The starting design was a 91-residue minibinder with a series of β-strands, and it had no well-defined seat on its target, a bacterial flavin reductase. The structures and outcomes described here were all computed, and none was measured in a binding experiment.

Target sequence: MVKIGIILGSVREGRNGKAVADWALDKAAGFNKDIEASYELVDLADYDLPFLGKVPTEGQQKAISDWSEKIASFDGYIFITAEYNHGVAGAFKNALDFLKPEFKNKAVGFIGYGGLGAARSIENLRVVVAEQGLASVQRTVNLSLMTDFLNMSEFTPAEFHDAELIELLDQLLSWSKALKSIR

Starting binder sequence: EKVKLNAQGVTLEVKDGKAKVDGKEIKAEDAKKIFEELAKKFREEGFKYVEAVLNNHPKLSVQDAEGRFIQVYVEDNEVKAAAWPESEIHA

Backbone model:
């Protein structure tokens, strides 16, 4: 059995990513595969992290510890990411920069949403997670603000994304199980 | 603001959250067919970004010559429309 964290990697007000995360969780719960898995949504917005390198308050130190412990508890991840200026959202990158041993010998898959489905942000993230010891699976899901949302707000994904997500889950569960065997 | 797009003898107008094709409102029951036909006409006319999604939430998205994104979609059994400049596309 593998435990998968679905990480919502944005904190801005009015973010589109929450509905994407809920969709991913719903589809993953319905996914039928030999590998037994559990899924948990982790919302970055629930963690009041300081900027890395600043002296944290007691509350921020607790947030850092809670973030590390929650992330360390998973065998694999789905990162749900936006794209800001062709890159990773600053809040998400900062949160990842607090972590490294938590990710070692684990797997990750990406779901991007944005003007080009966050393709450039995802490729930035592949380099980041490689340094952290995460193995990123080949399949991504790229959701378009233009075609997968109504009025850039209500998430109404095109049906072909279901098959893309199923392929991502298939790769992610296989790699998560394999990597768990060496931990 | 009012947006007017012409393609292959058909005119799409978007104003005040509503869309008209050749001066006629689009009924929700006809939306999938109309969006599919409009997408073909906009692509044939040479619009560089044209996408139609013909599922339970039909939508047609196109970018005009000024770089604005225009979407015509069905919500609550009503055809609605929105337009926004490229600079306002956020995730």
């Amino acid at each position: 059995m593998v435990k998968i964290g679905i990480i919502l990697g944005s904190v801005r007000e009015g973010r589109n990513g929450k509905a994407v995360a809920d969709w991913a969780l719903d589809k993953a719960a319905g996914f039928n595969k030999d590998i037994e898995a559990s899924y948990e949504l982790v919302d970055l917005a629930d963690y009041d992290l300081p900027f890395l390198g600043k002296v944290p308050t007691e509350g921020q130190q607790k947030a850092i510890s809670d973030w590390s412990e929650k992330i360390a508890s998973f065998d694999g991840y789905i990162f749900i990411t936006a794209e800001y200026n062709h890159g990773v959202a600053g809040a998400f990158k900062n949160a990842l920069d607090f972590l490294k041993p938590e990710f070692k010998n684990k797997a990750v898959g990406f779901i991007g949403y944005g003007g080009l489905g966050a393709a450039r942000s995802i490729e930035n993230l592949r380099v980041v997670v490689a340094e952290q010891g995460l193995a990123s699976v080949q399949r991504t899901v790229n959701l378009s603000l233009m075609t997968d949302f109504l009025n850039m707000s209500e998430f109404t994904p095109a049906e072909f994304h279901d098959a893309e997500l199923i392929e991502l889950l298939d790769q992610l569960l296989s790699w998560s199980k394999a990597l768990k065997s060496i931990r | 603001e009012k947006v007017k797009l012409n393609a292959q003898g058909v005119t799409l107008e978007v104003k005040d959250g509503k869309a008209k094709v050749d001066g006629k409102e689009i009924k929700a029951e006809d939306a999938k067919k109309i969006f599919e036909e409009l997408a073909k006409k906009f692509r044939e006319e040479g619009f560089k970004y044209v996408e139609a999604v013909l599922n339970n939430h039909p939508k047609l998205s196109v970018q005009d010559a000024e770089g604005r994104f225009i979407q015509v979609y069905v919500e609550d059994n009503e055809v609605k429309a929105a337009a926004w400049p490229e600079s306002e596309i956020h995730a």

The first candidate changed the binder's V to L at position 53, in strand 4, along with H to F at position 57 and A to I at position 91, both in loops. With the binder unplaced, the old residues had no assignable partners. The modelled interaction got weaker. Placement stayed uncertain, so no contact explained the decline.

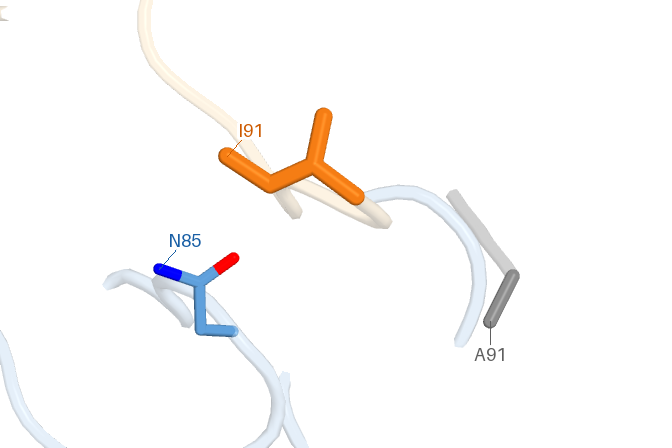
The A to I swap at binder position 91 near target N85, with the old binder laid onto the new pose, the old side chain gray, the new one orange and the target blue. Throughout, dashed lines are the polar contacts of just the one model drawn; the description keeps to bonds found in a majority of the models.

Again from the start came E to Y at position 75 in strand 6, W to T at position 84 in strand 7, and E to M at position 88 in a loop, none with known contacts. This candidate was predicted to bind more weakly. It found no definite site either, and the swaps could not be judged separately.

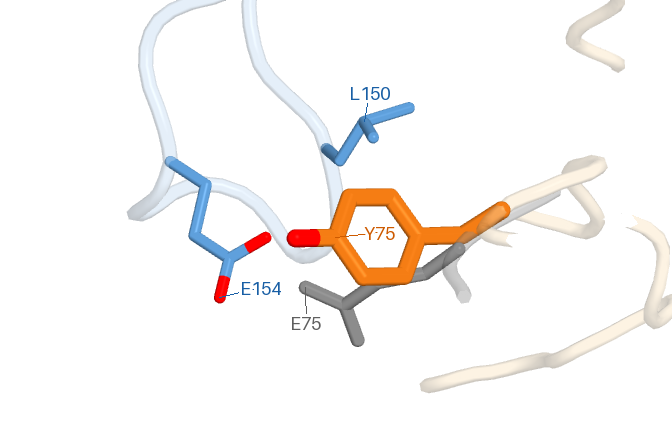
The E to Y swap at binder position 75, with target L150 and E154.

Two neighbours in strand 6, likewise without assigned partners, changed next: Y to F at position 73 and V to M at position 74. The result was a weaker modelled interaction. The binder had lost a hydroxyl and gained a longer hydrophobic side chain, but without a reliable pose neither could be blamed.

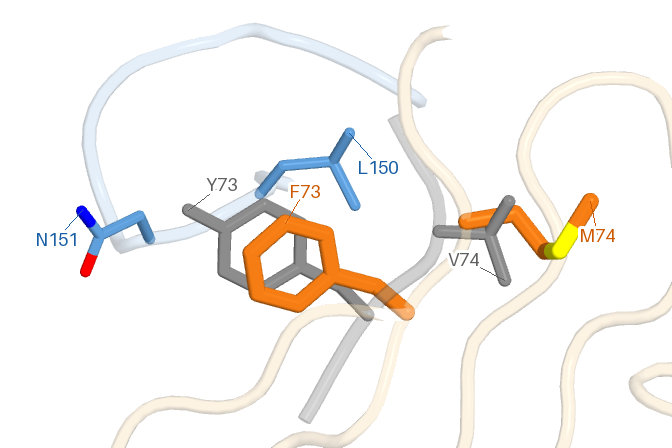
Y to F at binder position 73 and V to M at position 74, beside target L150 and N151.

Another candidate combined E to D at position 51, Q to F at position 71 and W to S at position 84, in strands 4, 6 and 7 of the still unplaced start. Predicted binding weakened. No dependable docking emerged to suggest why, and the start remained the best design so far.

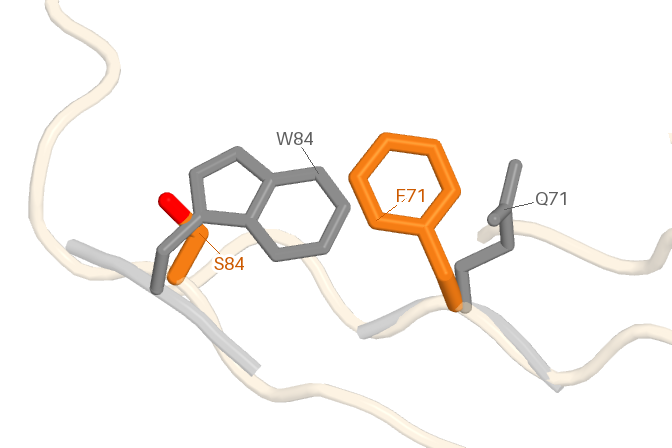
Q to F at binder position 71 and W to S at position 84, with the old binder laid onto the new pose and no target residue near enough to draw.

In strand 5 came a single swap, S to V at position 61, where the serine had no identifiable partner. The modelled interaction got stronger. The binder now took up a defined position, with V61 against the target's loop residue M146. Valine favors strands and offers a nonpolar surface to methionine, so it probably helped both the sheet and the packing. V61 was carried forward.

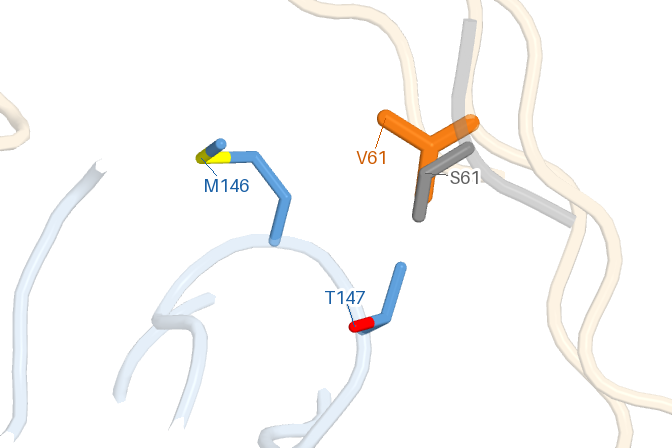
The S to V swap at binder position 61, with target M146 and T147.

On that background came K to Y at position 59, in strand 5, and A to M at position 91. The lysine had hydrogen-bonded to the backbone of target T147 and T156 and to the T156 side chain, while lying against T147, F149 and L150. The alanine had touched target A82 and Y113, its backbone bonding to R12. The candidate was predicted to bind more weakly, and its pose became uncertain. Tyrosine probably could not reproduce the lysine's bonds, although crowding by methionine was also possible.

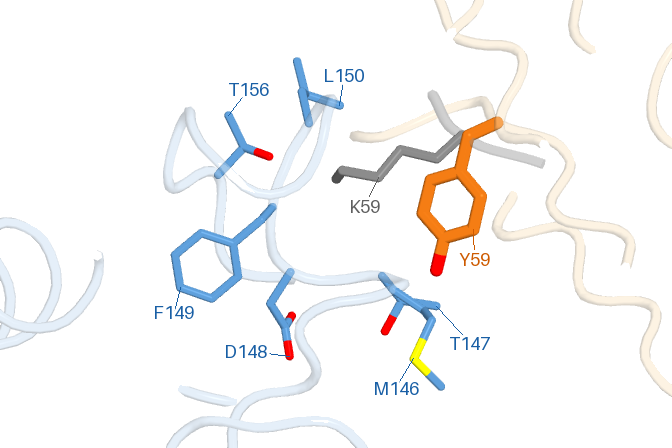
The K to Y swap at binder position 59, among target T147, F149, L150 and T156.

The next candidate carried Y to F at position 49, Q to V at position 71 and Y to W at position 73. Binder Y49, in strand 4, had rested on target M146. In strand 6, Q71 had hydrogen-bonded to the target backbone at M146, F149 and N151, and Y73 had leaned on L150 and N151. The modelled interaction became far weaker, with no trustworthy placement left. Valine's side chain cannot make the glutamine's bonds, which made it a plausible culprit, but the aromatic swaps may have contributed.

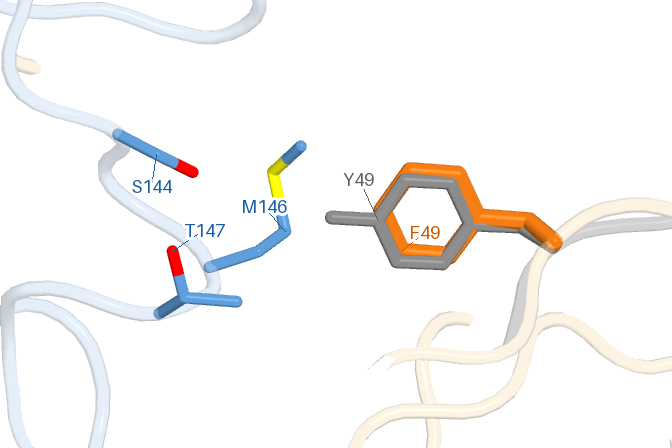
The Y to F swap at binder position 49 near target S144, M146 and T147, with the variant laid onto the earlier design's pose.

Then came V to K at position 53, F to Y at position 69 and A to G at position 82. Binder V53 had contacted target T147, F69 in strand 6 had met M146, and the binder's A82 in strand 7 had only grazed N151. Much weaker binding was predicted, and again the binder lost its defined seat. A charge at a packing site, an added hydroxyl beside methionine or a flexible glycine within a strand could each have unsettled it.

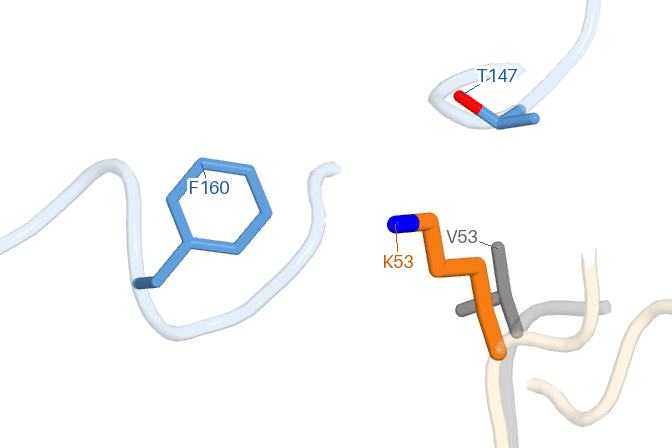
The V to K swap at binder position 53, with target T147 and F160.

E to K at position 75 was paired with A to G at position 91. The glutamate had touched target L150 but sat close to the similarly charged E154, while the alanine had its contacts with target R12, A82 and Y113. This design was predicted to bind more tightly. K75 kept the L150 contact and formed a salt bridge with E154, whereas G91 retained only the backbone bond to R12. Turning repulsion into attraction seemed the likelier cause, though it was not tested alone. Both swaps were kept.

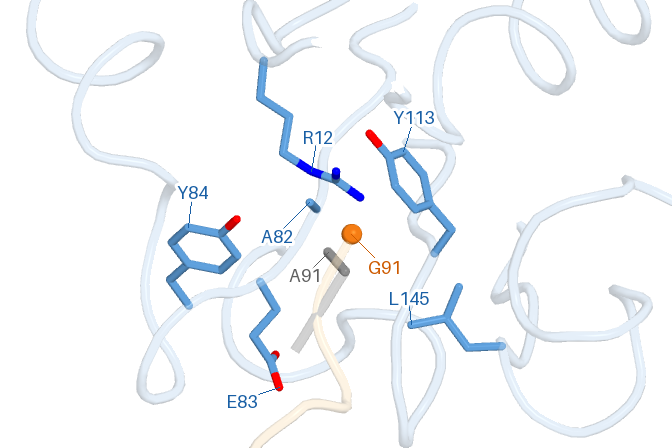
The A to G swap at binder position 91, with target residues including R12, A82 and Y113.

A lone swap, V to N at position 53, replaced the valine that lay against target T147. The modelled interaction weakened sharply. Asparagine found no lasting partner, and the interface shifted: binder L54, N55 and I89 picked up target F160, A158 and G115, respectively. Meanwhile binder K59 lost its L150 contact and its bond to the T156 backbone, and Y73 let go of N151. The small, β-branched valine apparently helped hold the sheet in register with the target loop.

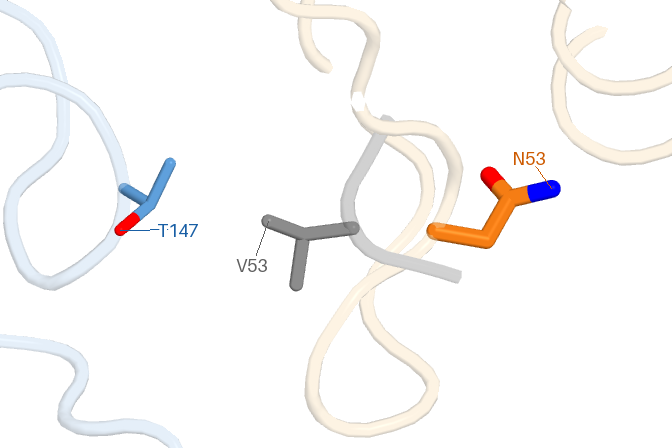
The V to N swap at binder position 53, beside target T147.

Q to D at position 71, W to F at position 84 and G to Y at position 91 were tried together. The glutamine had bonded to the backbone of target M146, F149 and N151, the tryptophan had touched M152, and the glycine had bonded to R12. The candidate was predicted to bind far more weakly. D71 kept only the N151 bond, F84 still met M152, and Y91 lay against target R12 and Y84. Binder K59 left T147 and L150 and bonded to the M146 and F149 backbone instead. Aspartate is shorter than glutamine and lacks its hydrogen-bond donor, which could explain the rearrangement, though its effect was not isolated.

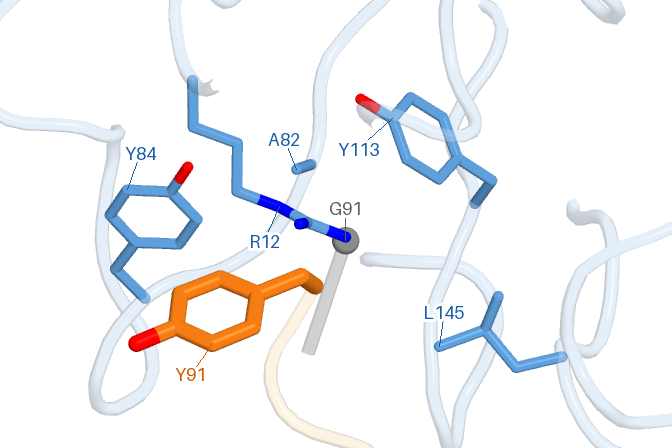
The G to Y swap at binder position 91, with target residues including R12, Y84 and Y113.

Another combination was K to E at position 15 in strand 2, N to D at position 55 in a loop, and A to V at position 83 in strand 7. Of the old residues, only N55 had reached the target, just brushing A158. Here the modelled interaction strengthened. D55 nestled against target E159 and hydrogen-bonded to its backbone despite their like charges. Binder N56 also gained a bond to E159, while Y73 lost N151. The new loop bonds plausibly outweighed the repulsion, although E15 and V83, with no steady contacts, might have helped through the fold. All three entered the best design so far.

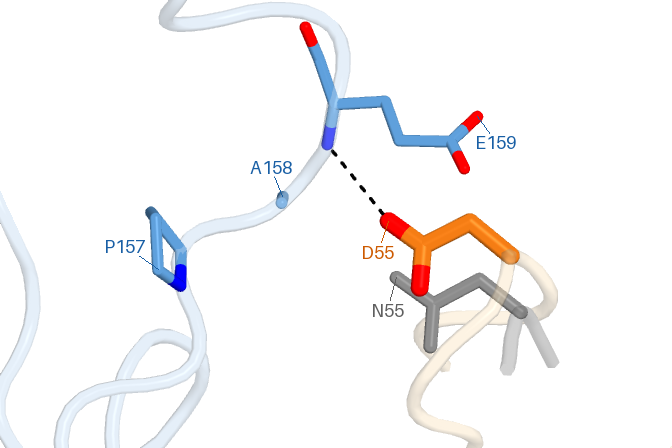
The N to D swap at binder position 55, with target P157, A158 and E159.

Two aromatics were then exchanged, Y to M at position 49 and W to V at position 84. The tyrosine had packed against target M146, and the tryptophan had covered N151 and M152 and hydrogen-bonded to N151. The prediction was for weaker binding. M49 made no consistent contact, and V84 reached only M152. Both rings had probably supplied useful surface, but their shares of the loss could not be separated.

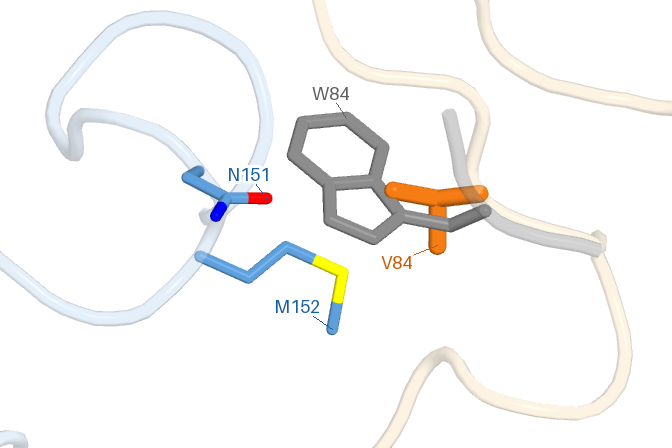
The W to V swap at binder position 84, with target N151 and M152.

K to I at position 59 replaced the lysine that bonded to target T147 and T156 and lay along T147 and L150. The modelled interaction got weaker. Isoleucine preserved that packing but none of the hydrogen bonds, and binder E51 lost touch with T147. This suggested that the lysine's amino group mattered beyond the nonpolar stem that carried it.

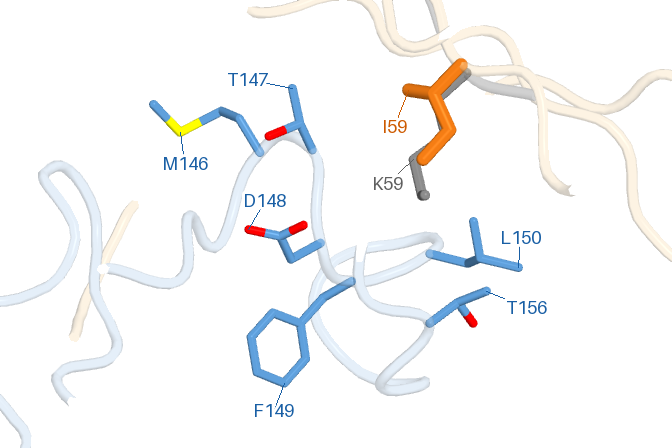
The K to I swap at binder position 59, among target T147, F149, L150 and T156.

D to Y at position 55 exchanged the aspartate that bonded to the backbone of target E159 while sitting near its negative charge. The candidate was expected to bind more weakly. Tyrosine made no stable contact, and although binder H57 gained target L150, N56 lost its bond to E159 and K59 its bond to the T156 backbone. Relieving the repulsion apparently did not repay the lost hydrogen bonds.

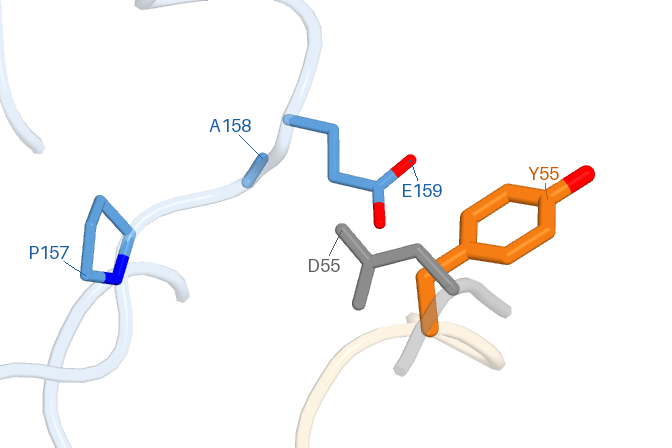
The D to Y swap at binder position 55, with target P157, A158 and E159.

D to N at position 55 was combined with Q to Y at position 71. Both old residues had bonded to the target backbone, the aspartate at E159 and the glutamine at M146, F149 and N151. The modelled interaction was far weaker, and the binder could no longer be placed reliably. Since earlier designs had docked with N55, suspicion fell mainly on the bulky tyrosine, though the reversion may have added to the cost.

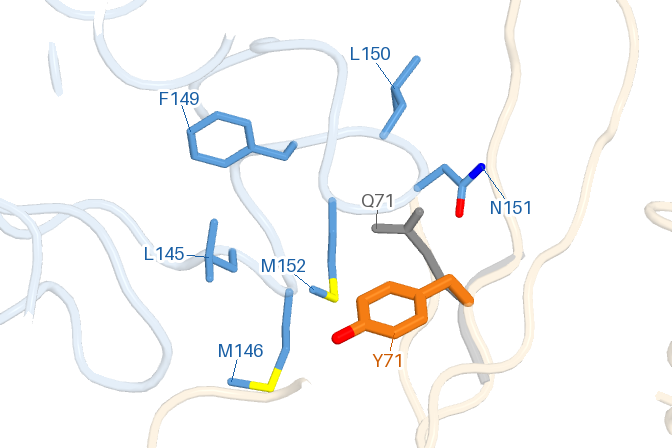
The Q to Y swap at binder position 71 near target M146, F149 and N151, with the variant laid onto the earlier design's pose.

The best design overall was the twelfth candidate, which differed from the start by E15, D55, V61, K75, V83 and G91. It had a confidently modelled interface and was predicted to bind far more tightly than the start.

Final binder sequence: EKVKLNAQGVTLEVEDGKAKVDGKEIKAEDAKKIFEELAKKFREEGFKYVEAVLDNHPKLVVQDAEGRFIQVYVKDNEVKAAVWPESEIHG

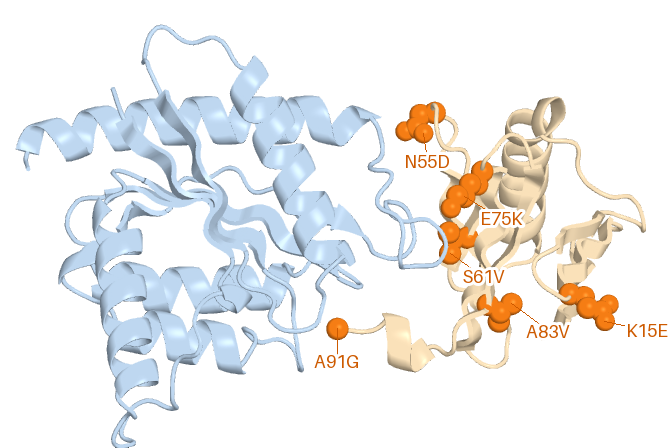
The whole final complex, with the target pale blue, the binder pale orange and the side chains that differ from the start as orange spheres.

The predictions favored a binder sheet laid against the target's loop from M146 to A158, with a binder loop reaching the helical E159. Target M146 was surrounded by aromatic and aliphatic side chains, the binder's Y49, V61, F69 and I89. A compact valine at binder position 53 suited target T147, while the rings of binder Y73 and W84 covered L150 and the N151–M152 pair, respectively.

The target's exposed backbone called for polar side chains of the right reach: glutamine at binder position 71, lysine at 59 and aspartate at 55, supported by N56. A positive residue at binder position 75 complemented target E154. The predictions argued against trading those hydrogen-bonding groups for hydrophobic or aromatic bulk, and against asparagine at position 53. Less directly, since the swaps came in groups, they also disfavored shortening Q71, shrinking the aromatics at 49 and 84, or putting a large side chain at 91.